The target was a glutaredoxin-related protein, or possibly one domain of it, and the binder was a 116-residue nanobody. The site consisted mostly of loops, with a few strand and helix residues.

Target sequence: MYTIYGYLPEVQKCINCDSAKRLCTAKGKEFKFISIASGVNENGPIWTPEFHSLLAKLGKTSPAGISLPVIFKGETLIGGFHELRQDIALSK

Starting nanobody: QLQLVESGGGLVQAGGSMRLSCAASGSIRGYGMGWHRQAPGKQRELVAAIAGNSTTYDDSVKGRFTISRDNTKNTVYLQMNSLKVEDTAVYYCARSKSPFDFRLYWGQGTQVTVSS

In silico complex, binder last:
């Protein structure tokens, strides 16, 4: 099972987040999607608790340099959309 | 094209204080902003970051350094107190690519040298 961390479309357009969900659906792969923000205000995104959980899973105290989506297979970090596509292709 | 210009670096004695400024050519409101440093022969490392109401500091600078921002001047500051020789590095300002995209634009850096 894949876990996809990214943005809900109503919060922020994220082409690769949408592509990751579509790829999993098209290939019959079970997945869960988690948004790291619940909305936006004048000072930027309103971060969810899951954002902080993601940082902890990555061993980081700051999101600097992270690209979304961030995708796990079980507890294993896969990477982004490109890495997901490769992982799915190899598991066929 | 965003430009980030650091200033305020130079030579300071250990135990002293220094304030770095980073002027952005565009808006910083809503963006993640940060300071990183690179000592000779070492990797560039996070020093401090600010996004919204959240601040983060490397453990080596907690209690000594303070990051702040002035959105009306599009400027980010790093107040450095109780400076140590090991704080010697080139300090780089960074802004996130967008409020939602954590990839970084970098300034050119300013040298901070702490003498004993």
């Amino acid at each position: 099972m894949y876990t996809i961390y990214g943005y809900l479309p109503e919060v922020q357009k994220c082409i690769n987040c949408d592509s990751a969900k579509r790829l999993c659906t098209a290939k019959g792969k079970e997945f869960k999607f988690i948004s790291i923000a619940s909305g936006v205000n004048e000072n930027g995104p309103i971060w969810t608790p899951e954002f902080h959980s993601l940082l902890a899973k990555l061993g980081k105290t700051s999101p600097a340099g992270i690209s979304l989506p961030v995708i796990f297979k079980g507890e294993t970090l896969i990477g982004g959309f490109h890495e997901l596509r490769q992982d799915i292709a190899l598991s066929k | 094209q965003l430009q980030l210009v650091e200033s305020g670096g130079g030579l300071v004695q250990a135990g002293g204080s220094m304030r770095l400024s980073c002027a952005a050519s565009g808006s910083i409101r809503g963006y993640g902003m940060g300071w990183h440093r690179q000592a000779p022969g070492k990797q560039r490392e996070l020093v401090a970051a600010i996004a919204g109401n959240s601040t983060t500091y490397d453990d080596s600078v907690k209690g000594r350094f303070t990051i702040s921002r002035d959105n009306t001047k599009n400027t980010v500051y790093l107040q450095m107190n109780s400076l140590k020789v090991e704080d010697t590095a080139v300090y780089y300002c960074a802004r996130s690519k967008s409020p939602f995209d954590f990839r970084l634009y970098w300034g050119q850096g300013t040298q901070v040298t702490v003498s004993s």

All structures and outcomes here were predicted by computer, and none was confirmed by experiment. Residues are numbered sequentially along each chain, not by an antibody scheme.

At the start, CDR3 made most of the contacts. Binder F102 lay among target I36, W47, F51, P63, A64 and I66, while binder F100 rested against target Y7, Q12, V40 and P45. Each round mutated the template, meaning the best nanobody so far.

## Round 1: G30Y, F100Y, R103G

The combination of G30Y, F100Y and R103G was disfavored by the calculation. It added a hydroxyl to the well-packed F100 ring and changed two residues that had only grazed the target. The variant could not be placed reliably, so no single mutation could be blamed.

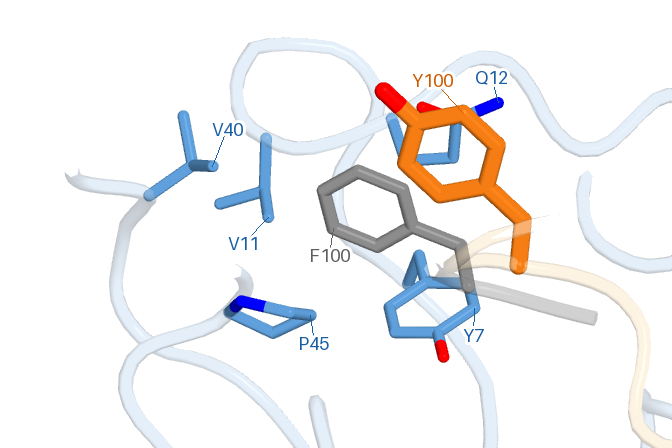
F100Y overlaid on the template pose, with the old side chain gray, the new one orange and target Y7, Q12, V40 and P45 blue. Dashes in these pictures mark polar contacts in a single prediction; a bond that most other predictions lack is treated as absent in the text.

## Round 2: N53G

N53G came out behind in the prediction. Binder N53, in CDR2, had made no lasting target contact, and the variant had no dependable pose. Glycine can loosen a loop, but the contacts did not explain the loss.

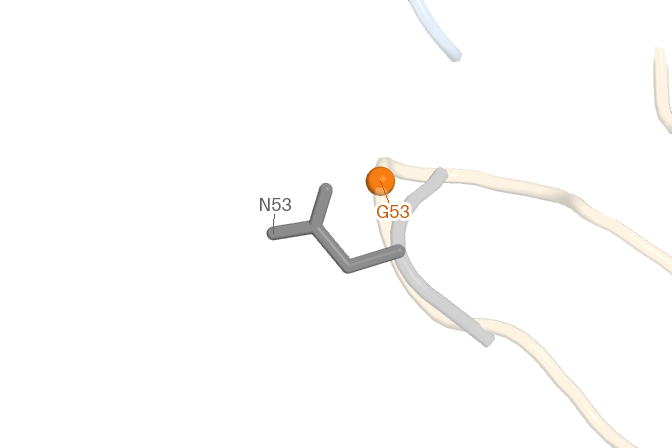
N53G, with no target residue near enough to be drawn.

## Round 3: G52E

G52E was computed to be unfavorable. The CDR2 glycine had brushed target N43, and the variant's placement was uncertain. A long acidic side chain may have been a poor neighbor for the loop carrying target E42.

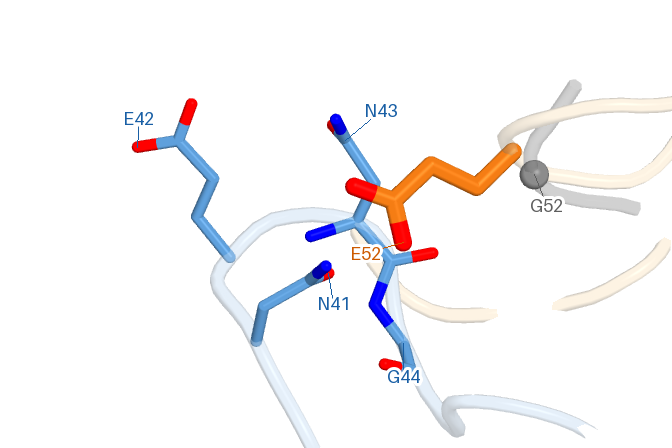
G52E overlaid on the template pose beside target N41, E42, N43 and G44.

## Round 4: G30E, F102L

Together, G30E and F102L came out behind. Binder F102 had filled a hydrophobic patch, which the smaller leucine might cover less well, and G30 had lain at the edge of target N43, G44 and P45. No clear pose emerged, and the two effects could not be separated.

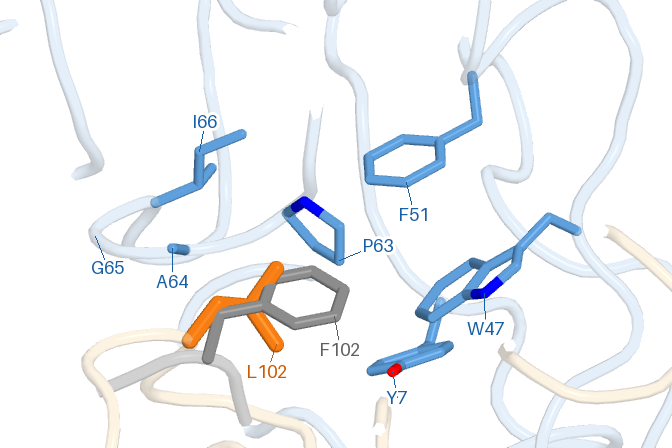
F102L among target W47, F51, P63 and I66.

## Round 5: P99A, F102H

The calculation disfavored P99A with F102H. The pair removed a proline that had rested on target P45 and put a polar ring where phenylalanine had met nonpolar neighbors. Either could have contributed to the lack of a reliable pose.

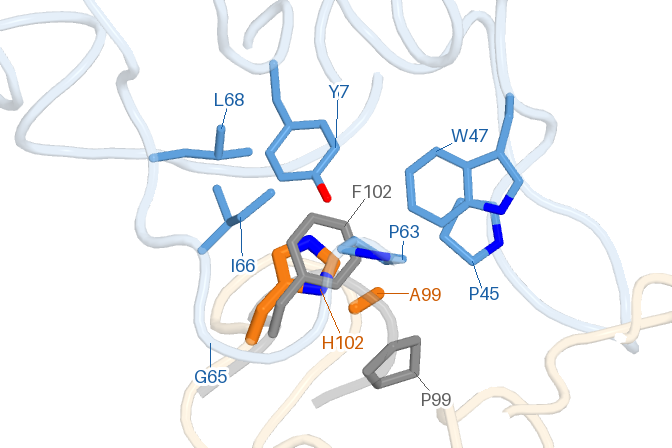
F102H and P99A overlaid on the template pose near target P45, W47, P63 and I66.

## Round 6: R29Y

R29Y fell behind the template in the prediction. This CDR1 arginine had only skimmed target E42 and N43, and the variant found no settled position. Losing a positive charge near the target's glutamate may have mattered.

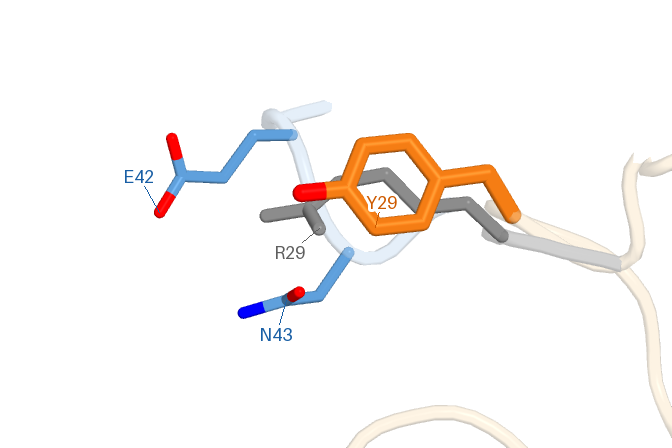
R29Y overlaid on the template pose beside target E42 and N43.

## Round 7: G52S

G52S came out about level and was not kept. Where glycine had scarcely reached target N43, serine hydrogen-bonded to its backbone. A small polar residue apparently fitted, but a new hydrogen bond may only repay the cost of displacing water.

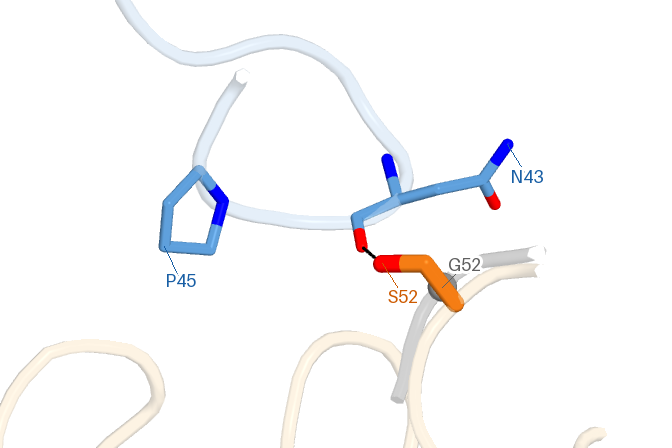
G52S beside target N43 and P45.

## Round 8: T56R

T56R was disfavored by the calculation. In CDR2, binder T56 had leaned on target T61 and hydrogen-bonded to its backbone, whereas the variant had no trustworthy pose. The flexible, positive arginine may have suited this surface poorly, with target K60 nearby.

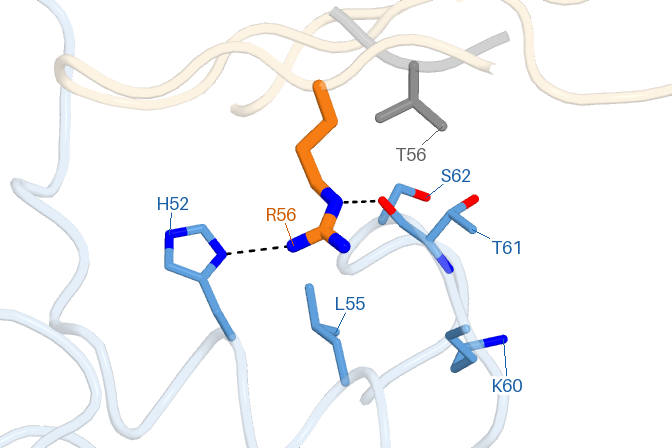
T56R near target H52, K60, T61 and S62.

## Round 9: G32L

G32L came out ahead in the prediction and became the template. The CDR1 glycine had made no steady contact, but leucine reached target P63 and A64, probably extending the nonpolar patch around binder F102. Elsewhere, binder R29 gained a hydrogen bond to target N43, and binder F102 lost touch with target I36.

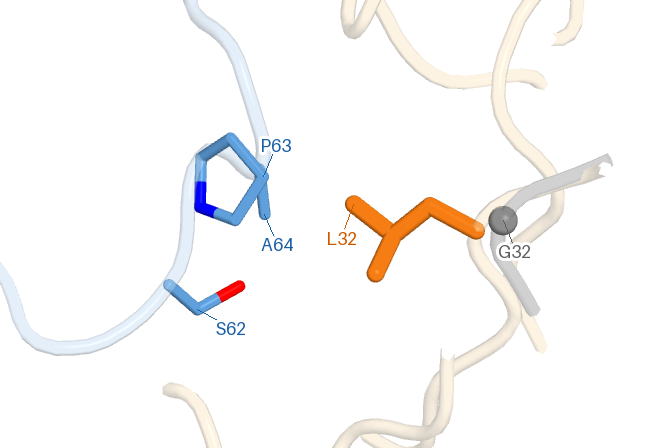
G32L beside target S62, P63 and A64.

## Round 10: G30T, F100K

The calculation favored G30T with F100K, and both were carried forward. Lysine kept phenylalanine's packing against target Y7 but exchanged Q12, V40 and P45 for C14 and L68, pairing backbones with the latter. Binder T30, like the glycine, made only glancing contact. Binder A51 gained contact with target W47 as binder F102 lost it. This round alone could not assign the credit.

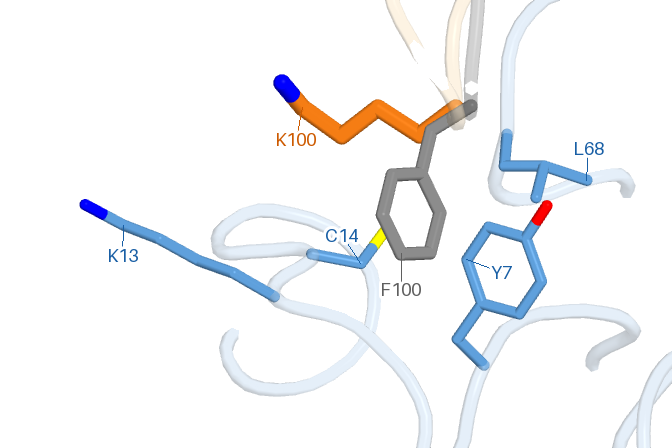
F100K near target Y7, K13, C14 and L68, with the old binder overlaid on the new pose.

## Round 11: G52A, F102T, L104Y

G52A, F102T and L104Y together came out far behind, with no dependable pose. Binder G52 and L104 had been marginal contacts, while F102 had nestled against target P63, A64, I66 and L68. Losing the ring was a plausible cause, though not an isolated one.

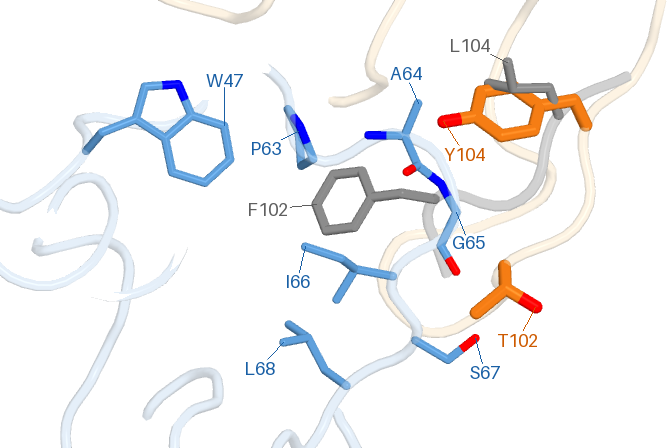
F102T and L104Y overlaid on the template pose near target W47, P63, A64 and I66.

## Round 12: N53L, P99Y, F102S

The set N53L, P99Y and F102S was computed to be strongly unfavorable. Binder N53 had hardly touched the target, but P99 had met target Y7 and Q12, and serine offered little to replace the nonpolar bulk of F102. The variant could not be positioned confidently, and the cause stayed unresolved.

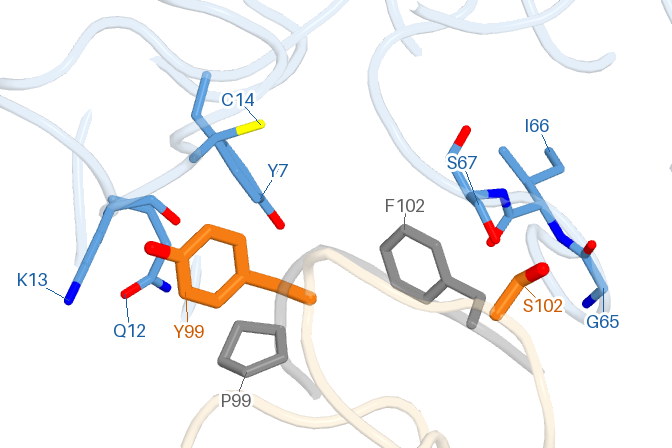
F102S and P99Y overlaid on the template pose near target Y7, Q12, G65 and I66.

## Round 13: F102P

On its own, F102P was heavily disfavored, leaving no credible pose. Besides packing its ring, binder F102 had formed backbone hydrogen bonds with target G65 and I66. Proline lacks both the aromatic ring and a backbone NH, so it probably disrupted both kinds of contact.

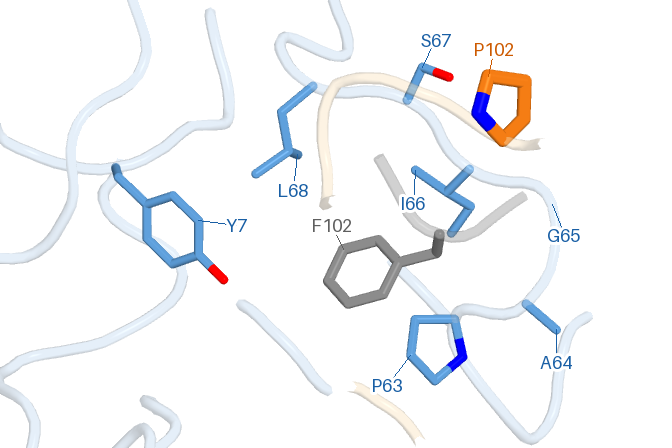
F102P overlaid on the template pose beside target P63, A64, G65 and I66.

## Round 14: K100F

The reversion K100F made little computed difference, so the template kept lysine. The pose shifted, with phenylalanine returning to target Q12, V40 and P45 in place of C14 and L68, and binder T30 settling against target N43. Since either side chain served at position 100, the gain in round 10 probably owed more to G30T.

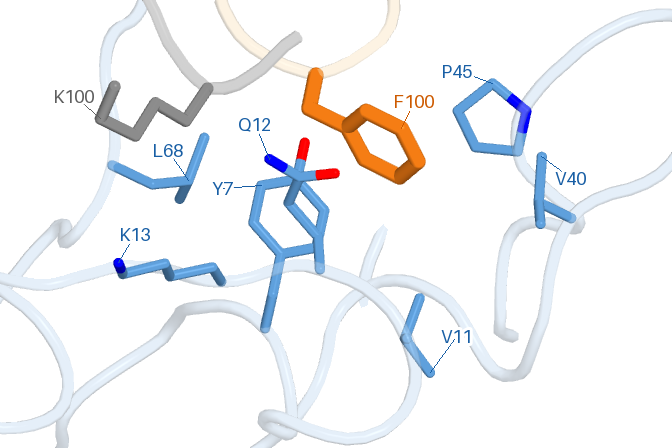
K100F among target Y7, Q12, V40, P45 and L68.

## Round 15: R29H, F102I

R29H with F102I came out far behind in the prediction. Binder R29 had lain against target E42 and hydrogen-bonded to the backbone of target N41. The variant's pose was unclear, but histidine may have lacked arginine's reach and charge, and branched isoleucine the shape of a flat ring.

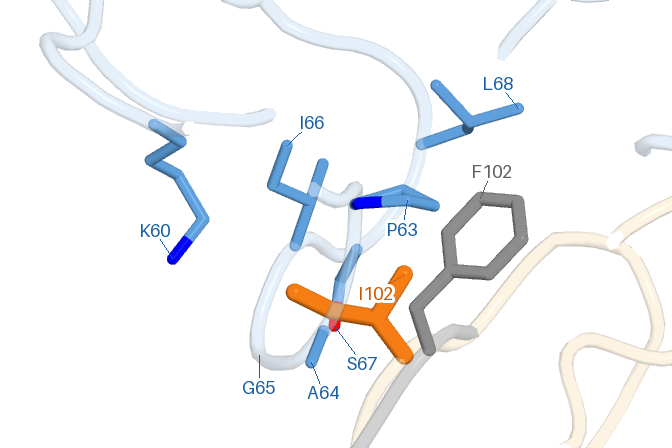
F102I overlaid on the template pose beside target P63, A64, I66 and L68.

## Round 16: R29L, F102E, R103Y

The calculation strongly disfavored R29L, F102E and R103Y together. They removed the hydrogen-bonding side chain of binder R29, put a charge at the nonpolar F102 site and replaced an arginine that had rested on target G65. No reliable pose remained, and any of them could have contributed.

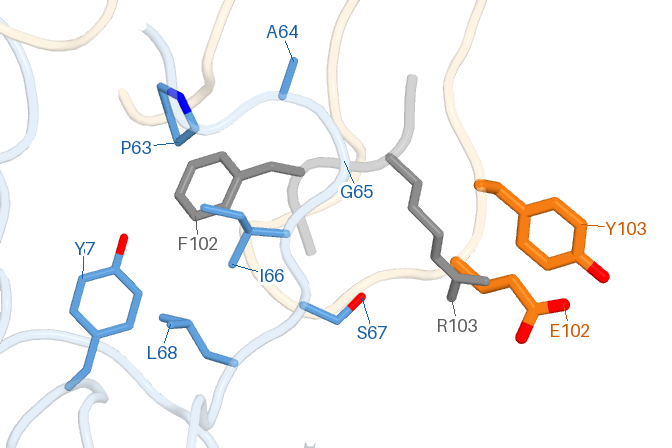
F102E and R103Y overlaid on the template pose near target P63, G65, I66 and L68.

## Round 17: N53G, T56Y, K100F

N53G, T56Y and K100F were jointly computed to be favorable and formed the new template. Tyrosine gave up threonine's hydrogen bond to target T61 for one to H52, and spread over target H52, T61, S62 and P63. Binder F100 resumed its earlier contacts, G53 made no steady ones, and T30 met target N43 and G44. As N53G had lost on an earlier template and K100F had been neutral, tyrosine was the likeliest contributor, although it was never tested alone.

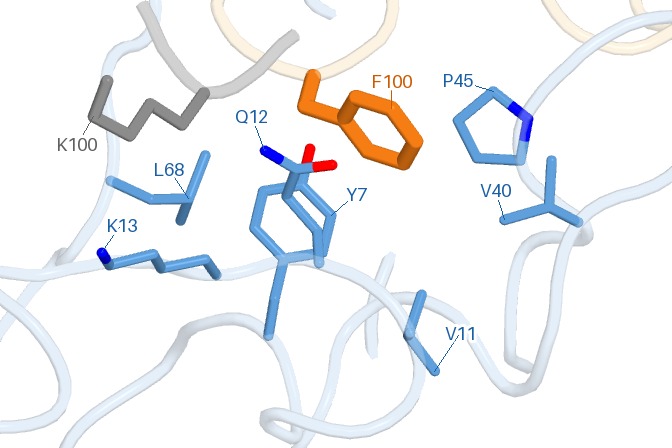
K100F beside target Y7, Q12, V40, P45 and L68.

## Round 18: A51V

A51V came out behind and was dropped. Alanine had grazed target W47, whereas valine packed against it and hydrogen-bonded to it through the binder backbone. Binder R69 and N71 also gained hydrogen bonds, but R29 switched from the backbone of target E42 to that of N41, and binder T30 left target N43 and G44. That rearrangement may have outweighed the gains, though the contacts did not settle it.

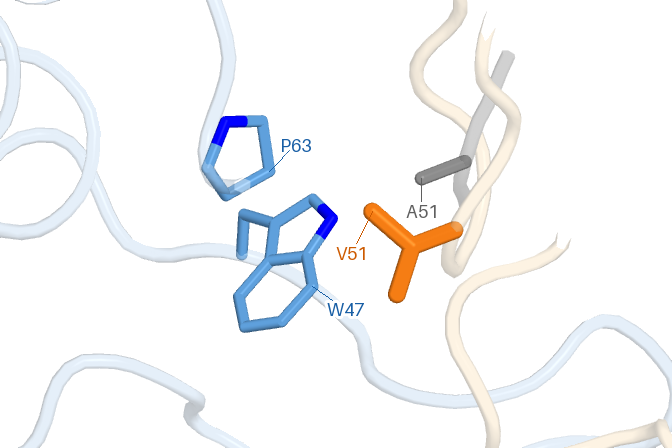
A51V beside target W47 and P63.

## The best design and the target's preferences

The round 17 design was the best overall, far ahead of the start in the prediction. It carried G30T, G32L, N53G and T56Y, and its interface was modelled with confidence.

Final nanobody: QLQLVESGGGLVQAGGSMRLSCAASGSIRTYLMGWHRQAPGKQRELVAAIAGGSTYYDDSVKGRFTISRDNTKNTVYLQMNSLKVEDTAVYYCARSKSPFDFRLYWGQGTQVTVSS

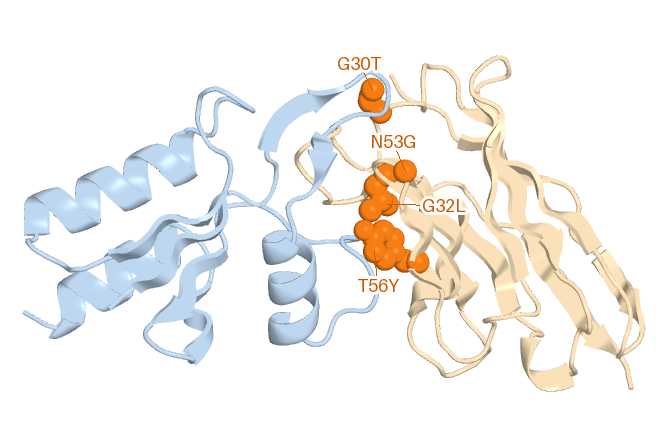
The final complex, with the target pale blue, the binder pale orange and side chains that differ from the start as orange spheres.

The predictions favored phenylalanine at binder position 102, with its ring against target W47, F51, P63, A64 and I66 and its backbone paired with target G65 and I66. Every variant replacing it fell behind, although only proline was tried alone, and tyrosine and tryptophan were untested. Around it, they favored a nonpolar leucine at 32 against target P63 and A64, and probably a hydrogen-bonding aromatic at 56 reaching target H52. Binder L46 and L104 added packing along the target loop from T61 to A64.

Across the rest of the site, binder position 100 accepted phenylalanine or lysine, each touching target Y7. The target loop from E42 to G44 appeared to prefer arginine at binder position 29 and a small threonine at 30. The calculation disfavored tyrosine at 29, valine at 51, glutamate at 52 and arginine at 56, and extra contacts at 51 or 52 were not enough to improve predicted binding.